The target is a RelE/ParE family toxin from a type II toxin-antitoxin system of Paludibaculum, and the binder is a nanobody of 113 residues.

Target sequence: MDFHFADRALERLYTHNEGASKYPAEVVRLFLRRVRHIESAQDIRDLRTPRSLHFEKLSGKLAGLCSLRLNDQCRLIFSEEETKAGKGIAIREISKHYGD

Starting nanobody: DVQLVESGGGLVQPGGSLRLSCAASESIFKNKAMAWYRQGPGEQRELVAVIFIDGATKYADSVKGRFTISRDNAKNMVYLLMSNLRPEDTAVYYCNRLLSGPWGQGTQVTVSS

A model of the two together, with the target as the first chain:
């Protein structure tokens, strides 16, 4: 599935392991795994179906704004985008979810 | 310690305009997507607009074309320009980052003739 990083720091973390010390090692490992999962997916349905990914739309009223679980406290936020090859993904941030 | 301060709300007639402002602490704002939410009477808080660190924006369908979110990264400020306001836009408006955190008091917007 076509994707890009909307945040250059995340791109460098994925391609060069740069800045990994800013995160718990578990979060980095899960980030890399989720990006590889996005890379190998044929379309967004491959991300929605596995329950272990905990795919969520962050708002049903803002089209294409989604997340996948990294661990109990962190999620990978991304957005759906149109490309010439079809639907793609912009990876936007690793975000900590504070319980409330 | 208050980390989010919304302002600029008020009473306005249908078709009117308002500009909301949000002052956020650096710890909430820096390198994060920022958003405006609203909560109408008896309703759940809902996401209205998002601005990402690269400047890309997304809007709820109900406000698309009428509202504009913007940010000033030097001042840790987020804004919501609301135009062509309708009675259905009546709500308390809040700013925050996407995956929640502490909430400010919000700013009341009332659209009524």
């Amino acid at each position: 599935m076509d994707f890009h990083f909307a945040d250059r720091a995340l791109e460098r973390l994925y391609t060069h392991n740069e800045g990994a010390s800013k995160y718990p090692a578990e979060v980095v490992r899960l980030f890399l795994r989720r990006v590889r999962h996005i890379e190998s997916a044929q379309d967004i349905r491959d991300l929605r179906t596995p329950r272990s990914l905990h795919f969520e739309k962050l708002s049903g009223k803002l089209a294409g704004l989604c997340s996948l679980r990294l661990n109990d406290q962190c999620r990978l936020i991304f957005s759906e985008e149109e490309t010439k090859a079809g639907k793609g993904i912009a990876i936007r941030e690793i975000s900590k979810h504070y319980g409330d | 310690d208050v980390q989010l301060v919304e302002s600029g709300g008020g009473l306005v007639q249908p078709g009117g305009s308002l500009r909301l402002s949000c002052a956020a602490s650096e710890s909430i704002f820096k390198n994060k997507a920022m958003a405006w939410y609203r909560q109408g009477p008896g309703e759940q808080r809902e996401l209205v607009a998002v601005i990402f660190i690269d400047g890309a924006t997304k809007y709820a369908d109900s406000v698309k074309g009428r509202f504009t979110i913007s940010r000033d990264n030097a001042k840790n400020m987020v804004y919501l320009l609301m135009s062509n306001l309708r009675p259905e836009d009546t709500a308390v408006y809040y700013c925050n980052r996407l995956l929640s955190g502490p909430w400010g008091q919000g700013t009341q917007v009332t659209v009524s003739s």

The site combines strand residues of the toxin, including Leu65, Ile77, Arg92 and Glu93, with a loop around Lys61 and Leu62 and the tail from His97 to Asp100. Residues are numbered sequentially along each chain, without an antibody numbering scheme. Nothing here was measured: all structures and outcomes come from computer prediction. Each round makes substitutions in the nanobody and is compared with the reference, the best design up to that point.

What does Y59R/S100G do to the starting design, whose Tyr59 in CDR2 grazes the toxin's Lys61 and Leu62, and whose Ser100 in CDR3 grazes the toxin's Tyr98? The pair is computed to be favorable and becomes the reference. Both new residues remain at the fringe of the same partners. Nearby, the nanobody's Arg97 gains a hydrogen bond to the toxin's Ser95, while its Leu99 loses contact with the toxin's His97. A flexible glycine may let CDR3 settle differently, but the round cannot assign credit to either substitution.

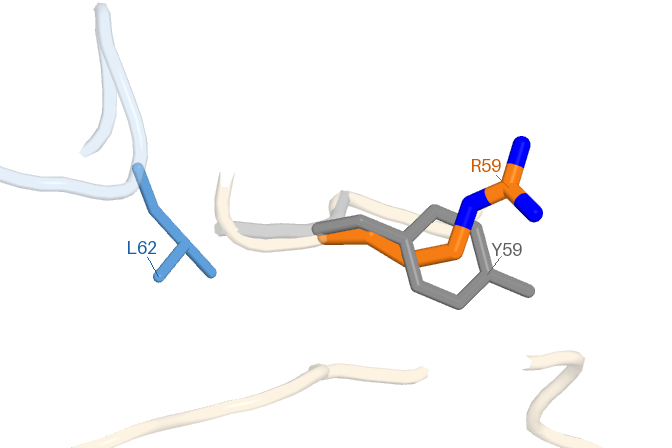
Y59R is shown beside the toxin's Leu62, with the old side chain in gray, the new one in orange and the target in blue. These views use one predicted model apiece and draw its polar contacts as dashes; the text counts only contacts that most of the models share.

In CDR1, Ala33 hydrogen-bonds through its backbone to the toxin's Glu93, so what follows from A33S? This substitution is computed to be favorable and is carried forward. Ser33 keeps the backbone bond and adds a side-chain hydrogen bond to the same glutamate, although the nanobody's Leu99 loses contact with the toxin's Arg75. The likely benefit is that a hydroxyl gives the carboxylate another partner while taking up little extra room.

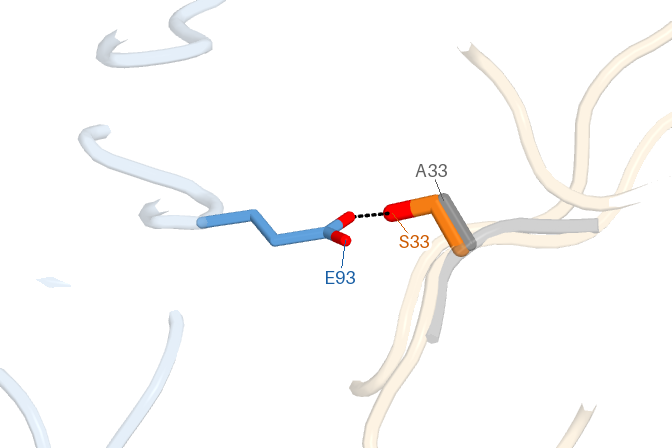
A33S is shown with the toxin's Glu93.

How does P102L fare, given that Pro102 in CDR3 rests against the toxin's Tyr98? The effect is computed to be favorable, and the leucine joins the reference. Leu102 lies against the toxin's Asp100 instead, as does the nanobody's Val2. The nanobody's Lys58 gains contact with the toxin's Leu62 and a hydrogen bond to the backbone of Glu80, while its Ala60 and Leu99 lose contact with the toxin's Lys61 and Ser95, respectively. Releasing proline's backbone constraint may allow a better fit across the site.

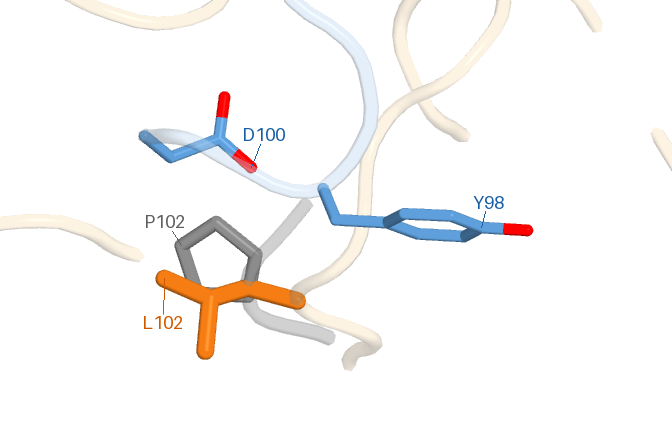
P102L is shown with the toxin's Tyr98 and Asp100.

Ile53 in CDR2 brushes the toxin's Asp7, Arg92 and Glu93, and Gly101 in CDR3 makes a backbone hydrogen bond to the toxin's Asp100. What happens with I53V/G101D? Together they are computed to be unfavorable, and the reference stands. Val53 has no consistent partner, and Asp101 leans on the toxin's Tyr98 in place of the backbone bond. The nanobody's Val50 gains contact with the toxin's Leu65, but its Val2 leaves Asp100. Repulsion between the two aspartates is plausible, though either substitution could be responsible.

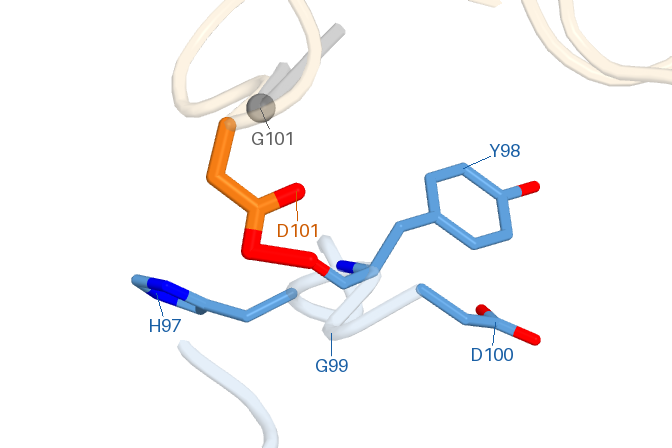
G101D is shown with the toxin's His97, Tyr98, Gly99 and Asp100.

What is the effect of A56S, at a CDR2 alanine that only skims the toxin's Arg92? It is computed to be about neutral and is not kept. Ser56 does form a hydrogen bond to Arg92. That arginine already has a salt bridge with the nanobody's Asp54, and a further bond at the edge of the site may merely replace one to water.

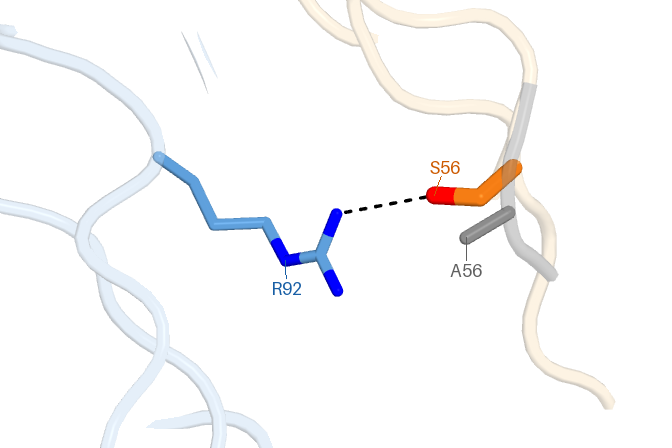
A56S is shown with the toxin's Arg92.

Ser33 holds the toxin's Glu93 through both backbone and side chain. How does S33R compare? It is computed to be strongly unfavorable. The model can no longer place the nanobody reliably, so no new contacts can be described. Arginine complements glutamate in charge, but it is probably too long for the space that serine occupies.

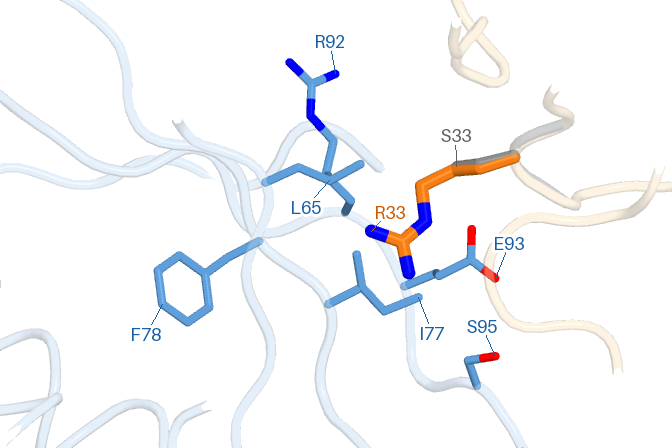
S33R, laid onto the earlier design's pose, is shown with the toxin's Leu65, Ile77, Phe78, Arg92, Glu93 and Ser95.

What about K32S, at the neighboring CDR1 lysine, which has only slight contact with the toxin's Glu93? The result is computed to be unfavorable. Ser32 touches Glu93 just as lightly, but the contacts that the nanobody's Val2 and Lys58 gained with P102L disappear, and those that its Ala60 and Leu99 lost return. Removing a positive charge near the glutamate may matter, although the local contacts do not explain the wider shift.

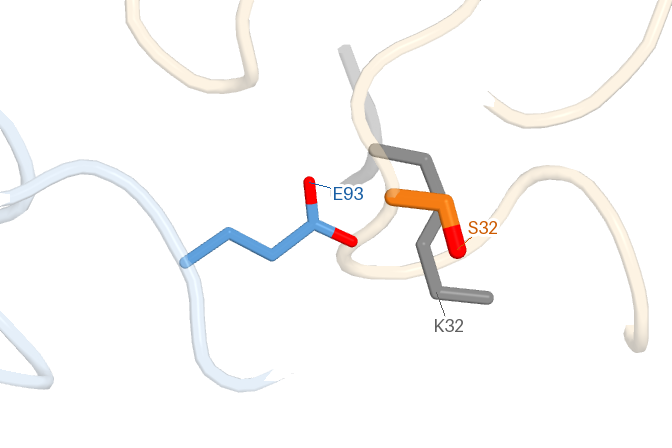
K32S is shown with the toxin's Glu93.

How does the design respond to I53F, where Ile53 sits at the margin of the toxin's Asp7, Arg92 and Glu93? This substitution is computed to be unfavorable. Phe53 makes no lasting contact with the toxin, and the nanobody's Val2 again loses the toxin's Asp100. The larger phenylalanine thus loses the same light contacts as the smaller valine, which suggests that isoleucine's particular shape suits this spot.

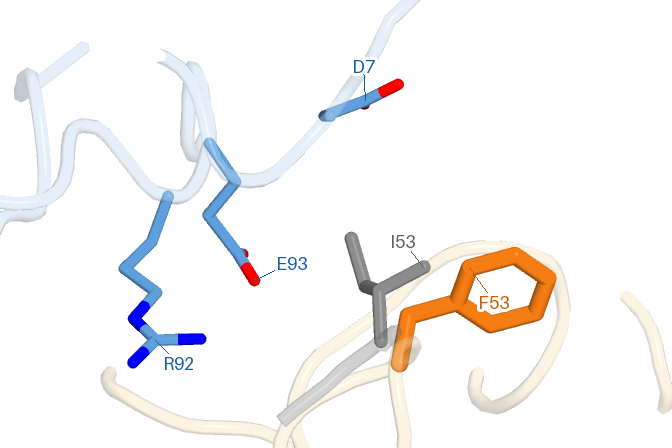
I53F is shown with the toxin's Asp7, Arg92 and Glu93.

What comes of S33Y, which puts an aromatic hydroxyl in place of the serine bonded to the toxin's Glu93? The change is computed to be highly unfavorable, and the predicted binding arrangement becomes uncertain. Tyrosine can donate a hydrogen bond, but carries its hydroxyl at the far end of a bulky ring. As with arginine, lack of room is the likely problem.

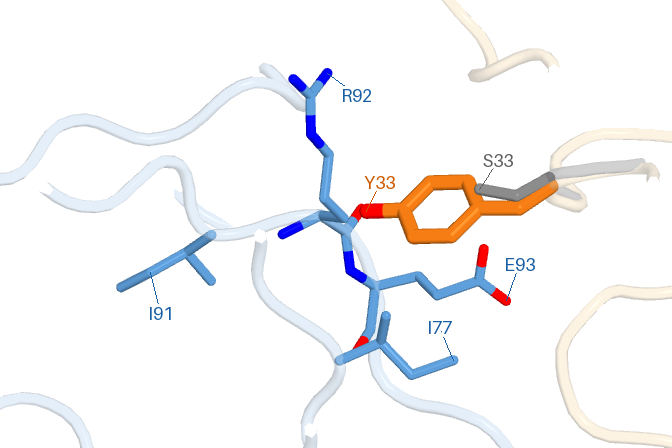
S33Y, laid onto the earlier design's pose, is shown with the toxin's Ile77, Ile91, Arg92 and Glu93.

Phe52 in CDR2 lies against the toxin's Leu65 and Arg92. What does F52W bring? It is computed to be unfavorable by a wide margin. Trp52 keeps both partners, but the nanobody's Leu98 loses the toxin's Leu65 and its Val2 loses Asp100. Its Lys58 moves a hydrogen bond from the backbone of the toxin's Glu80 to that of Ala63, and its Ala60 regains the toxin's Lys61. The larger ring seems to keep its own contacts at the expense of the surrounding fit.

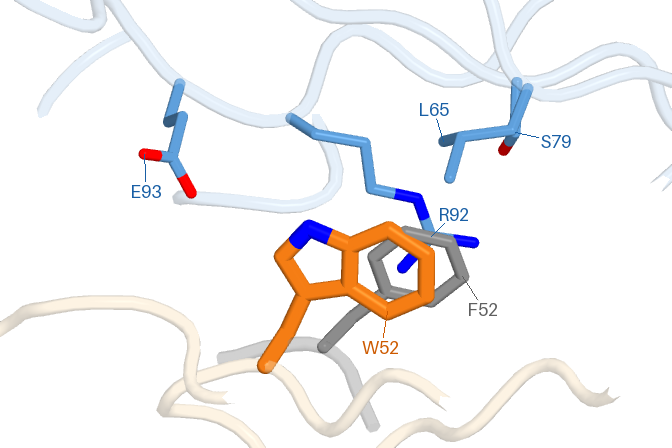
F52W is shown with the toxin's Leu65, Ser79, Arg92 and Glu93.

What does L98F do at the CDR3 leucine that nestles among the toxin's Leu58, Leu65 and Ile77? The substitution is computed to be strongly unfavorable, leaving no trustworthy model of the complex. Phenylalanine is hydrophobic too, so the difficulty is probably shape: a broad, rigid ring may not fit where a branched leucine does.

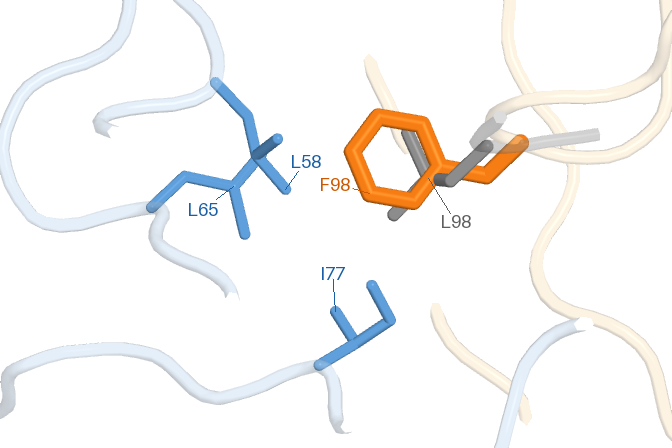
L98F is shown with the toxin's Leu58, Leu65 and Ile77.

With Ser33 bonded to the toxin's Glu93 and Leu102 against the toxin's Asp100, how does S33K/L102A turn out? The combination is computed to be very unfavorable, and the nanobody's position is left unresolved. Lysine fits the pattern of large residues faring poorly at position 33, but shortening Leu102 may also contribute, and the two effects cannot be separated.

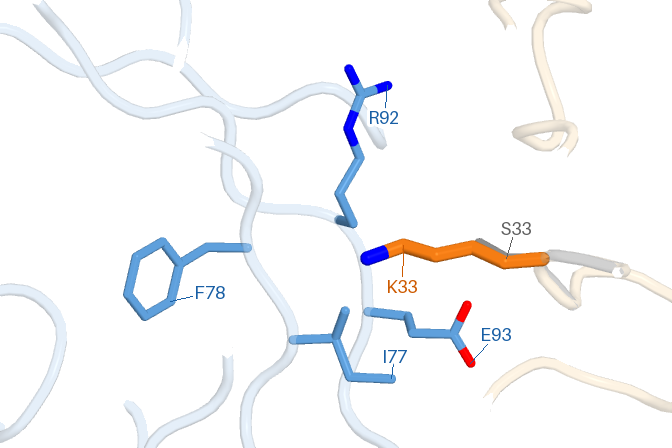
S33K, laid onto the earlier design's pose, is shown with the toxin's Ile77, Phe78, Arg92 and Glu93.

F52Y adds a hydroxyl to the ring that contacts the toxin's Leu65 and Arg92. What is the result? Even this small addition is computed to be strongly unfavorable, with no dependable placement of the nanobody. Tyrosine and tryptophan both add bulk and a polar group, so the position appears to need a snug, wholly nonpolar ring.

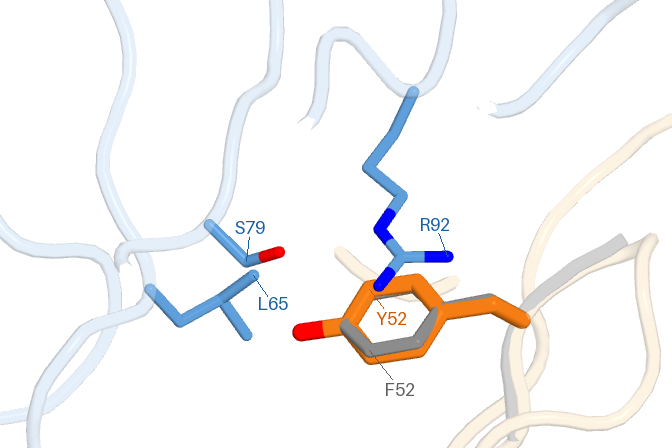
F52Y, laid onto the earlier design's pose, is shown with the toxin's Leu65, Ser79 and Arg92.

What happens with A56S/R59Y, where the nanobody's Ala56 and Arg59 lightly touch the toxin's Arg92 and Leu62, respectively? The pair is computed to make little difference, and the reference is unchanged. Ser56 again bonds to Arg92, Tyr59 stays peripheral to Leu62, and the nanobody's Lys58 loses its bond to the backbone of the toxin's Glu80. Since A56S alone is also neutral, arginine at position 59 seems to offer little over the original tyrosine in this setting.

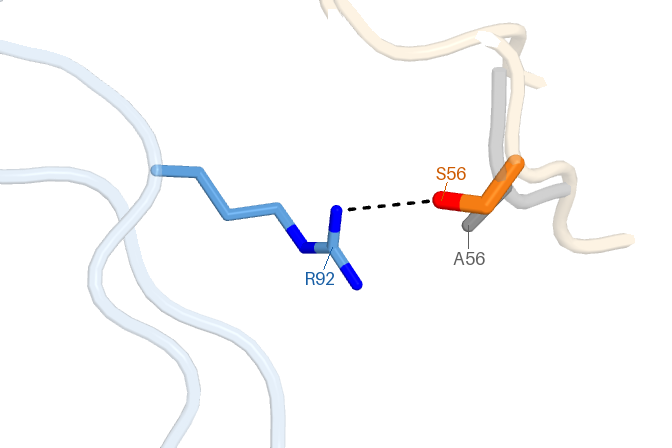
A56S is shown with the toxin's Arg92.

In CDR3, Leu98 contacts the toxin's Leu58, Leu65 and Ile77, while Gly100 grazes the toxin's Asp100. How does L98F/G100P perform? It is computed to be highly unfavorable, and the model offers no credible arrangement of the two proteins. L98F alone has a similar effect, so the round shows only that proline does not rescue it.

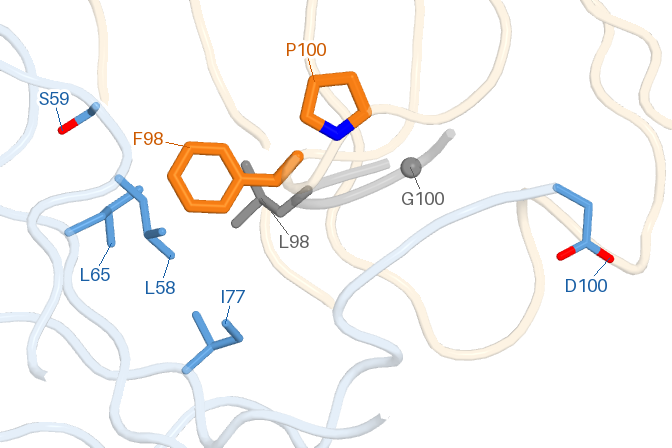
L98F/G100P is shown with the toxin's Leu58, Ser59, Leu65, Ile77 and Asp100.

What follows from I53Y/L98V, which replaces the isoleucine skirting the toxin's Asp7, Arg92 and Glu93 and the leucine set among its Leu58, Leu65 and Ile77? These substitutions are computed to be strongly unfavorable. Tyr53 finds no stable partner, and Val98 reaches only Ile77. The nanobody's Arg97 trades its salt bridge with the toxin's Asp100 for contact with Tyr98. Its Val2 also loses Asp100, its Val50 replaces its Lys58 against the toxin's Leu62, and its Leu99 regains the toxin's Ser95. Valine is probably too short to cover the hydrophobic patch, although I53Y may share the cost.

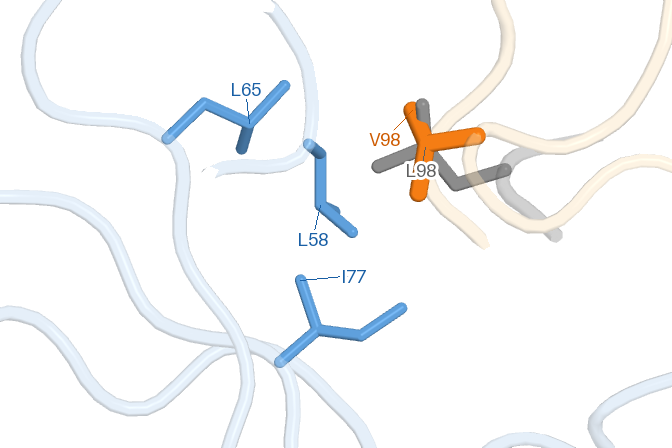
L98V is shown with the toxin's Leu58, Leu65 and Ile77.

The best design overall is the reference from the third round, carrying A33S/Y59R/S100G/P102L. It is computed to be far more favorable than the start, and its interface is predicted with confidence.

Final nanobody: DVQLVESGGGLVQPGGSLRLSCAASESIFKNKSMAWYRQGPGEQRELVAVIFIDGATKRADSVKGRFTISRDNAKNMVYLLMSNLRPEDTAVYYCNRLLGGLWGQGTQVTVSS

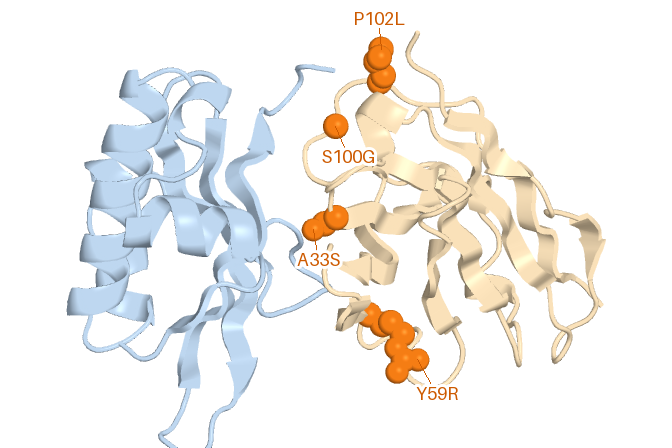
The final complex is shown with the toxin in pale blue, the nanobody in pale orange and the side chains that differ from the start as orange spheres.

For this target, the predictions favor a closely fitted hydrophobic center. The nanobody's Leu98 and Leu99 cover the toxin's Leu58 and Ile77, while its Leu98 and Phe52 share the toxin's Leu65. Beside this center, they favor a small hydrogen-bond donor, serine, at nanobody position 33 facing the toxin's Glu93, with Lys32 and Ile53 retained. At the toxin's tail they favor leucine over proline at nanobody position 102, alongside an Arg97 that forms a salt bridge with the toxin's Asp100 and a Gly101 whose backbone bonds to it.

The nanobody's Glu46 and Asp54 also form salt bridges with the toxin's Lys61 and Arg92, respectively, though neither was varied, and positions 56 and 59 appear tolerant of the substitutions tried. The predictions argue against bulky residues at 33, larger or more polar rings at 52, and aromatic residues at 53 or 98. Less certainly, since each was tried only in a pair, they also disfavor a shorter side chain at 98 and an acidic one at 101.